# Mutating a minibinder against a sigma-70 family RNA polymerase sigma factor

The target is a sigma-70 family RNA polymerase sigma factor from Eubacteriales.

Target sequence: MNISDKNITTLLESRNEQALKLLSEKYGGLCSSISYNVLGNRSDSEEVTNDTYMKVWNTIPPEKPRSLCAYVAKIVRNLSLDKLRYNNRSKRCGETDALLSELEECIPATDNTEKSAENNELKSVLNAFLAQLDERTRKIFVLRYFACYSIADISERLAITETNTTSILNRTRTKLRKYLSDKDVYIQKGE

Starting binder: MELTEEQKDKLARIGVALAMAYYALVDLGISKERALEIIERLINKYPEPYREYIREEFEEVLKYD

Folding the sequences together gives this model.
């Protein structure tokens, strides 16, 4: 089923509510993926996805985005981040900062992450890295960086100490930097 | 051969995915400059006319900052 962006935009400009149905059919999966990666919560993701459709409806017209796909993606990410900041308005940074002084490496990864043939090259590199992490470490990393959870929230959700959460994140981030740097440095020098 | 509407949809999704990856790299503490270098290398693996279409979609997402 090939829903045209031009049809959606035309319906939006004529204030035809069918545009909302077509938006959900064409872009629902994209919105869910982006919002869930930020929020880690299906109920919040569904709410933000619906808010995204309404934002598109309310801004087109007069907005004339060159790419509807890019516009929808930006809106859903922005609304997801807004929702995440509202959800995390409590401040626990002082406790986390006090615990950042010493960090230790994670133990080896297992491949429990799904691989997608539709992923581009960067997605494949990131998925391969994440697949090397054990399940707990991968969840912590995803919650922090794709779902933007605070250290305190991750610790509570996974029933581990904030010290453990911070240690795991720091070692994982160091591993990712090295992983990406090794690939980047090798390719650049191979010119 | 001209890009079909289906090809354009797929290429737009690739550009958006690269934009989300860019944001993830920056959120991980990688500099914007290095993150852009990584993204550019990946874009350049695609042949024309696909490469330019992907780049334009990627840039369109970032444009709304």
């Amino acid at each position: 089923m090939n829903i045209s962006d031009k049809n959606i935009t035309t319906l939006l400009e004529s204030r035809n509510e069918q545009a909302l149905k077509l938006l959900s059919e064409k872009y629902g999966g994209l919105c869910s993926s982006i919002s869930y990666n930020v929020l880690g919560n299906r109920s919040d993701s569904e709410e933000v996805t619906n808010d995204t459709y309404m934002k598109v409806w309310n801004t087109i017209p007069p907005e004339k985005p060159r790419s509807l796909c890019a516009y929808v993606a930006k809106i859903v990410r922005n609304l997801s981040l807004d929702k995440l900041r509202y959800n995390n308005r409590s401040k626990r940074c002082g406790e986390t900062d006090a615990l950042l002084s010493e960090l230790e490496e994670c133990i080896p990864a297992t491949d429990n992450t799904e691989k997608s043939a539709e992923n581009n090259e960067l997605k494949s590199v990131l998925n391969a890295f994440l697949a090397q992490l054990d399940e707990r470490t991968r969840k912590i990393f995803v919650l922090r960086y794709f779902a933007c959870y605070s250290i305190a929230d991750i610790s509570e959700r996974l029933a581990i100490t904030e010290t453990n959460t911070t240690s795991i994140l720091n070692r994982t981030r160091t591993k990712l930097r090295k992983y990406l740097s090794d690939k980047d440095v090798y390719i650049q020098k191979g010119e | 051969m001209e890009l079909t509407e289906e090809q354009k949809d797929k290429l737009a999704r690739i550009g958006v995915a690269l934009a989300m990856a860019y944001y993830a790299l920056v959120d991980l503490g990688i500099s914007k400059e290095r993150a852009l270098e990584i993204i550019e290398r990946l874009i350049n693996k695609y042949p024309e006319p696909y490469r330019e279409y992907i780049r334009e979609e990627f840039e369109e997402v970032l444009k709304y900052d």

All structures and outcomes here are computed predictions, not measurements, so real binding may differ.

## R to Y at position 13, I to V at 14, L to E at 28, L to F at 42

This variant ranks far worse than the start, which remains the running best. Originally, binder R13 hydrogen-bonds to the backbone of target K26, and binder L28 rests against target F141, Y145 and L176. Binder L42 touches target E121, while I14 has no stable partner. A charge in the hydrophobic patch around position 28 is plausibly costly, but the variant cannot be placed reliably and no mutation is isolated.

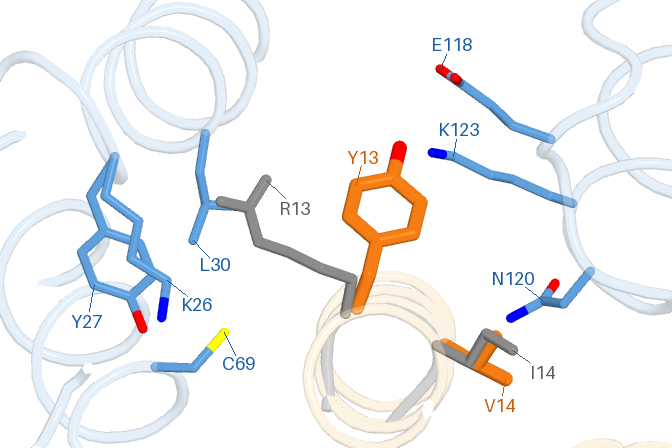
Mutations to Y13 and V14, overlaid on the earlier pose, with old side chains gray, new ones orange and target residues, including K26, Y27, L30 and C69, blue. Here and below, any dashes link polar atoms that lie close in one sampled model; a bond that most other predictions lack is treated as absent in the text.

## D to E at position 27

The longer acid ranks about the same and is not kept. Binder D27 only grazes target R77 and Y145, whereas E27 reaches R77 for a salt bridge. The binder also shifts and loses the bridge from its K45 to target E121, so gain and loss may cancel.

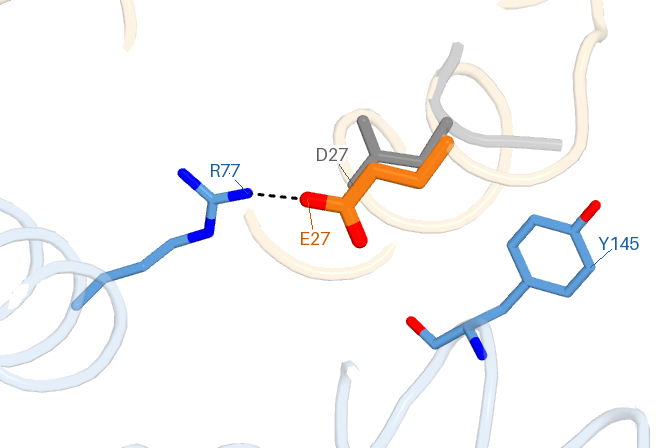
D to E at position 27, beside target R77 and Y145.

## R to E at position 13

By the model, this charge reversal makes the design less likely to bind, and it is dropped. Besides its backbone hydrogen bond, binder R13 lies against target Y27, L30 and C69. In the shifted pose, E13 merely brushes C69. Glutamate is shorter and cannot donate a hydrogen bond to a backbone carbonyl, which probably explains the decline.

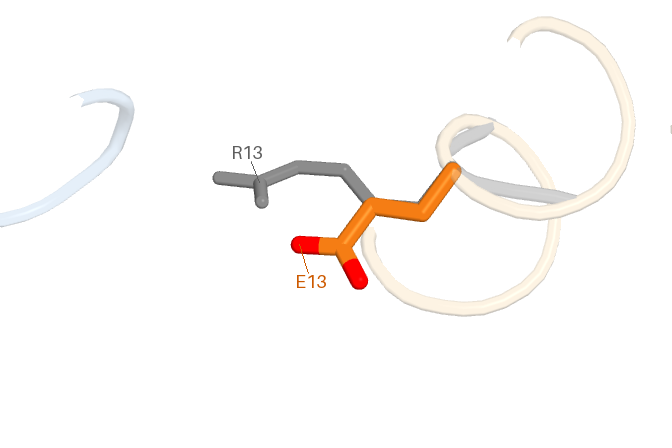
R to E at position 13, with the old binder overlaid on the new pose.

## Y to V at position 23, R to Q at 34, E to D at 37, K to L at 45

Together these rank far worse, so the start stays. Binder Y23 originally leans on target R77, binder R34 hydrogen-bonds to target S181, and binder K45 pairs with target E121; position 37 has no lasting contact. Valine lacks tyrosine's reach and leucine cannot form a salt bridge, but without a dependable pose these are only candidate causes.

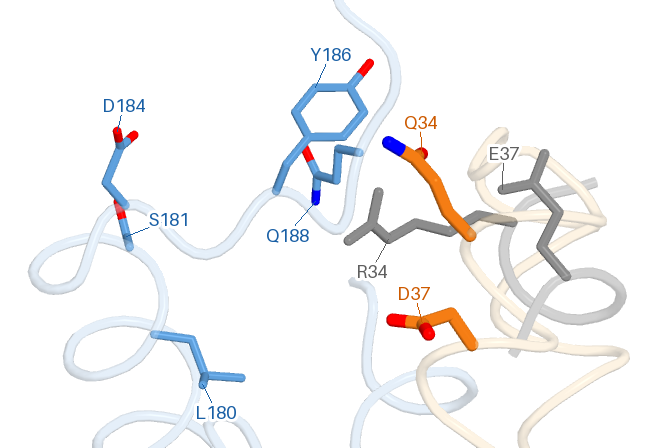
Mutations to Q34 and D37, near target L180, S181 and D184.

## A to D at position 17, M to Y at 20, G to Q at 29, I to W at 39

The model rates this set far less likely to bind, and it is discarded. Of the replaced residues, only M20 engages the target steadily, against I34 and R77, while binder G29 skims target R177. No reliable complex emerges. A rigid ring may fit less well than flexible methionine, or losing a loop glycine and enlarging position 39 may disturb the binder's fold.

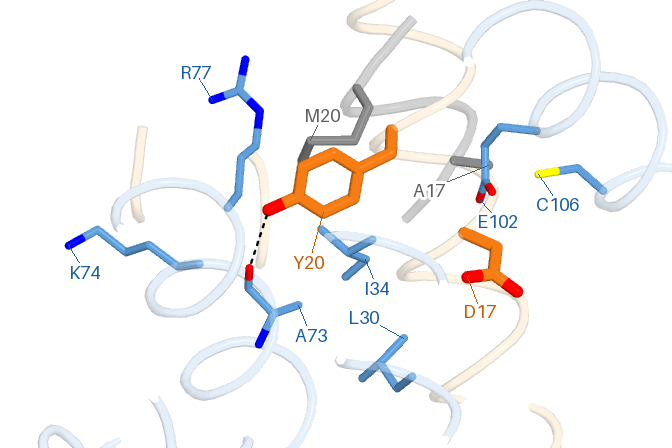
Mutations to Y20 and D17, among target L30, I34, A73, R77 and C106.

## L to F at position 28, I to V at 38, I to T at 39, E to W at 57

The combination ranks far worse and is left behind. Binder L28 had occupied the patch at target F141, Y145 and L176, and binder E57 had hydrogen-bonded to target S67. Neither isoleucine had more than a marginal target contact. The aromatics may crowd the interface and the smaller residues may loosen the fold, but the new pose is too uncertain to tell.

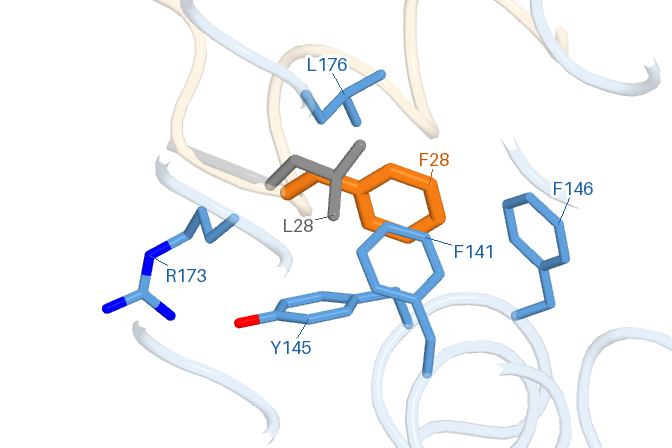
L to F at position 28, overlaid on the earlier pose near target F141, Y145 and L176.

## A to K at position 24

With lysine here the design ranks better and becomes the running best. Binder A24 has no consistent contact, and K24 only just reaches target N37, too little to explain the gain. The benefit may come from the accompanying shift in pose, after which binder D27 forms a salt bridge with target R77, and binder E60 with target R66.

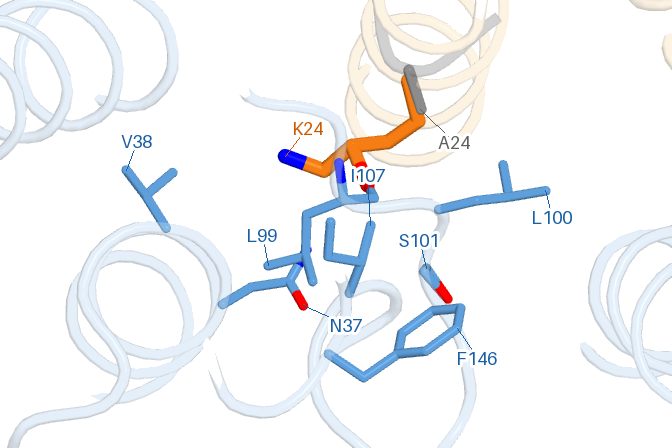
A to K at position 24, near target N37, V38 and F146.

## E to L at position 57

Leucine ranks far worse than the running best, so glutamate stays. Binder L57 still touches target S67 but cannot hydrogen-bond to it as E57 does. The binder also moves, separating its E60 from target R66. As a lone mutation, this suggests that the serine needs a polar partner.

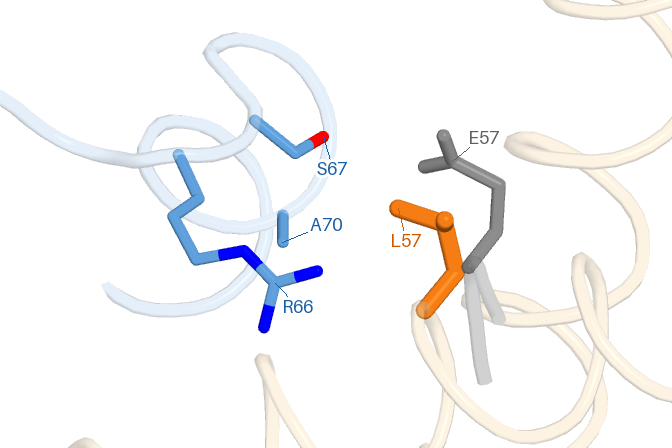
E to L at position 57, beside target R66, S67 and A70.

## D to E at position 27, Y to M at 50, E to N at 57, Y to G at 64

This variant is more likely to bind, by the model, and all its mutations join K24 in the running best. Binder N57 preserves the hydrogen bond to target S67, suggesting that polarity matters there more than charge. As the pose adjusts, binder V16 gains contact with target A70.

The other contact changes are losses. Binder E27 only grazes target R77, G64 gives up the tyrosine's packing against target Y71 and K74, and the salt bridges from binder E60 and D65 to target R66 and K74 disappear. Position 50 has no stable contact either way. The contacts do not readily explain the gain, and no single mutation can be credited.

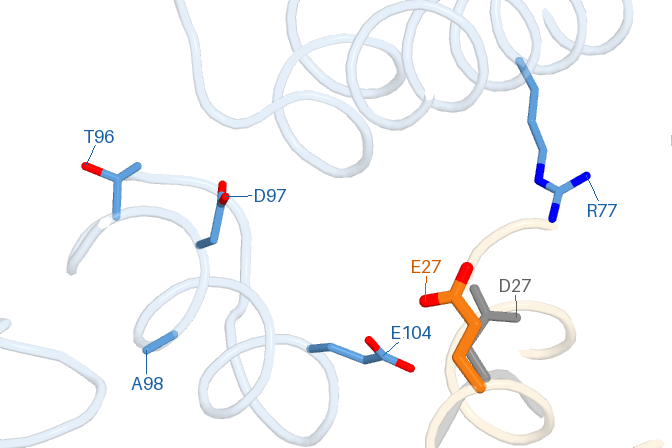
D to E at position 27, with target R77, T96, D97 and E104.

## R to N at position 13, A to L at 17, E to D at 27

These mutations rank worse and are not carried forward. Binder N13 loses arginine's hydrogen bond to the target K26 backbone and its contact with target Y27. Position 17 trades packing against target E118 for glancing contacts with L30, E105 and C106, and binder D27 just brushes target Y145. Binder V16 picks up target L30 in the shifted pose, apparently without compensating. The result fits a need for arginine's reach at 13, though the other mutations may contribute.

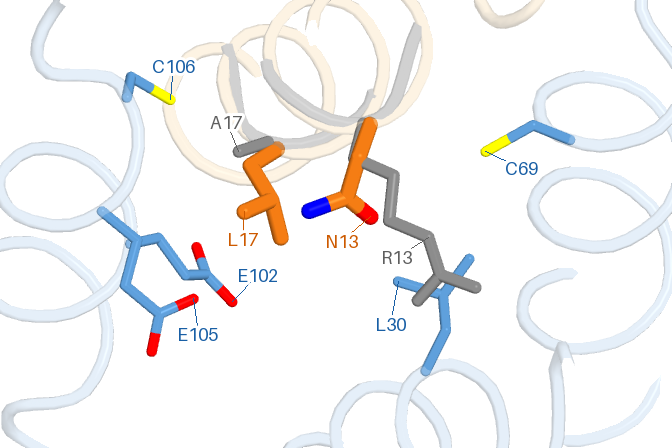
Mutations to N13 and L17 near target L30, C69 and C106, with the old binder overlaid on the new pose.

## A to F at position 12, A to K at 17, R to K at 41, E to W at 60

Binding becomes far less likely in the model, and the running best stands. Binder A12 and A17 sit against target C69 and E118, respectively, where larger residues may not fit. Binder R41 pairs with target D184, and binder E60 contacts target A70 and K74. With no trustworthy pose for the variant, the cause stays open.

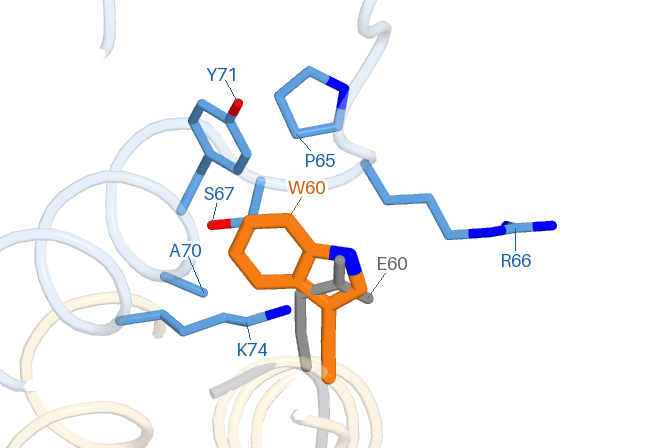
E to W at position 60, overlaid on the earlier pose near target R66, A70 and K74.

## E to L at position 60

The ranking is essentially unchanged, and the variant is not adopted. Binder E60 touches target A70 and makes a backbone hydrogen bond to target K74. After a shift, L60 lies against target R66 instead. The acid seems dispensable, perhaps because its salt bridge is already gone.

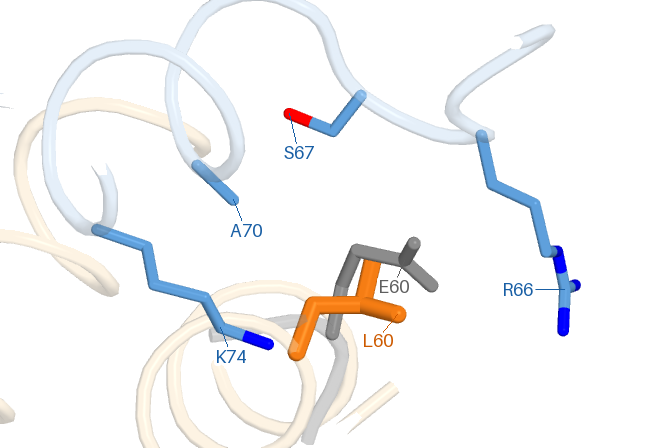
E to L at position 60, beside target R66, A70 and K74.

## M to Y at position 20, I to W at 30, R to W at 41

The aromatic set ranks far worse and is rejected. Binder Y20 retains methionine's contacts with target I34 and R77 and adds a hydrogen bond to the target A73 backbone, but the binder docks differently. Position 30 leaves target R177 and L180 for R138, and position 41 swaps its salt bridge with target D184 for packing against K139 and L158. The added bulk may be incompatible with the earlier pose; new contacts alone do not make a better design.

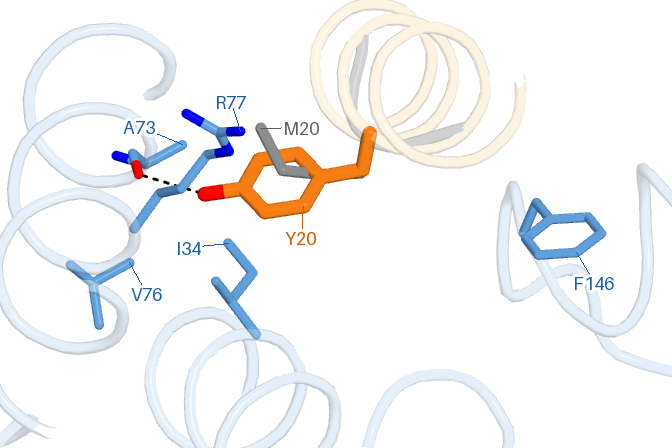
M to Y at position 20 near target I34, A73 and R77, with the old binder overlaid on the new pose.

## M to W at position 20, R to Y at 34, K to S at 45, N to H at 57

By the model, this variant is far less likely to bind, and it is set aside. In the running best, binder M20 meets target I34 and R77, binder R34 touches target S181, and binder N57 bonds to target S67, while K45 has no persistent partner. Tryptophan may be too large and histidine may miss the hydrogen bond, but there is no reliable pose to check.

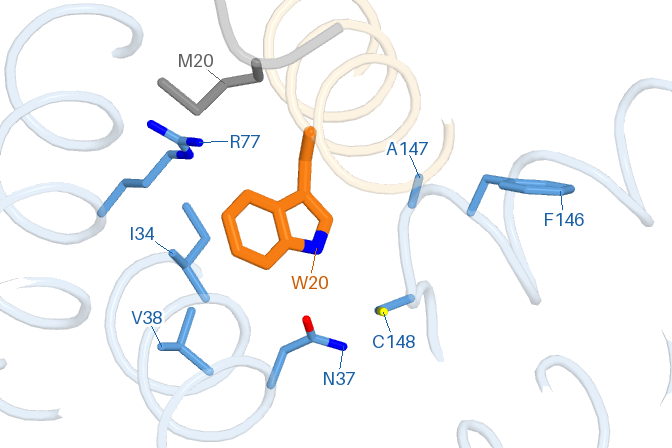
M to W at position 20, among target I34, N37, R77 and F146.

## V to I at position 61

Isoleucine ranks worse, so valine remains. Either residue touches target A70, but with I61 the pose shifts and binder V16 loses its own contact with that alanine. The extra carbon may wedge apart a closely fitted spot.

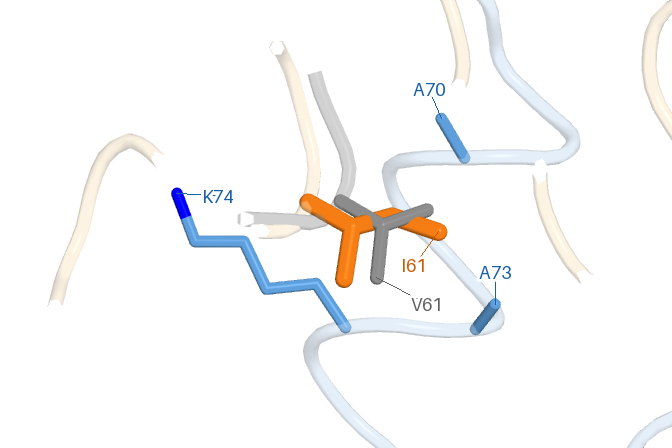
V to I at position 61, beside target A70, A73 and K74.

## E to K at position 6, P to K at 47, E to L at 60

This combination ranks better and becomes the running best. Binder L60 loses contact with target A70 but keeps the backbone hydrogen bond to target K74, which needs no particular side chain. Positions 6 and 47 have no stable target contact before or after, so the contacts do not explain the gain. Since L60 alone was neutral, the lysines probably contribute, perhaps through overall charge or the binder's conformation.

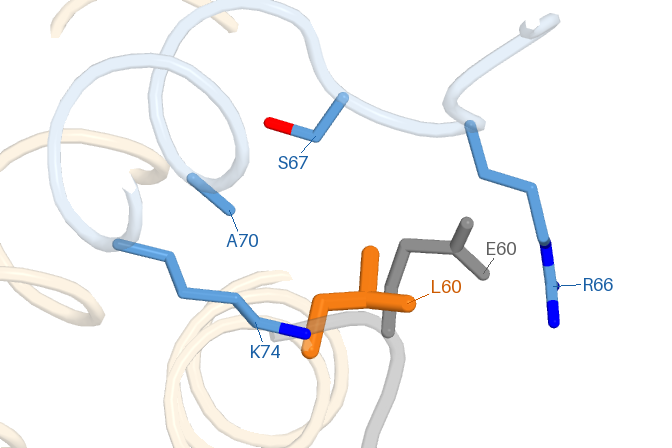
E to L at position 60, with target R66, S67, A70 and K74.

## What this target wants from a binder

The overall best carries K6, K24, E27, K47, M50, N57, L60 and G64. It ranks far better than the start, with a confidently predicted interface.

Final binder: MELTEKQKDKLARIGVALAMAYYKLVELGISKERALEIIERLINKYKEPMREYIRENFELVLKGD

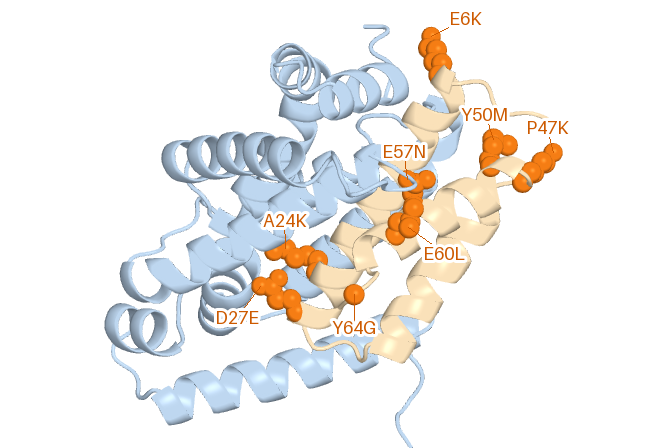
The final complex, with the target pale blue, the binder pale orange and side chains that differ from the start as orange spheres.

The binder's first helix carries much of the modelled interface. The predictions favor arginine at 13, reaching the target K26 backbone and Y27, and lysine at 24, which ends up hydrogen-bonded to the target Y145 backbone. They also favor designs retaining small residues at 12 and 17, methionine at 20 against target I34 and R77, and aliphatic residues at 28 and 30 around target L176, though this evidence comes from combined mutations. Binder V16, never mutated, covers target C69, A70 and A73.

On the third helix, the predictions favor a hydrogen-bonding side chain at 57, such as asparagine or glutamate, for target S67, and compact valine at 61 against target A70. Position 60 tolerates leucine. The final model also has salt bridges from binder D9, K45 and E56 to target K26, E121 and R66, respectively.

The predictions disfavor an acid at 13, leucine at 57 and even modest extra bulk at 61. Every combination that introduces a large aromatic at the interface also ranks far worse, although none isolates its effect.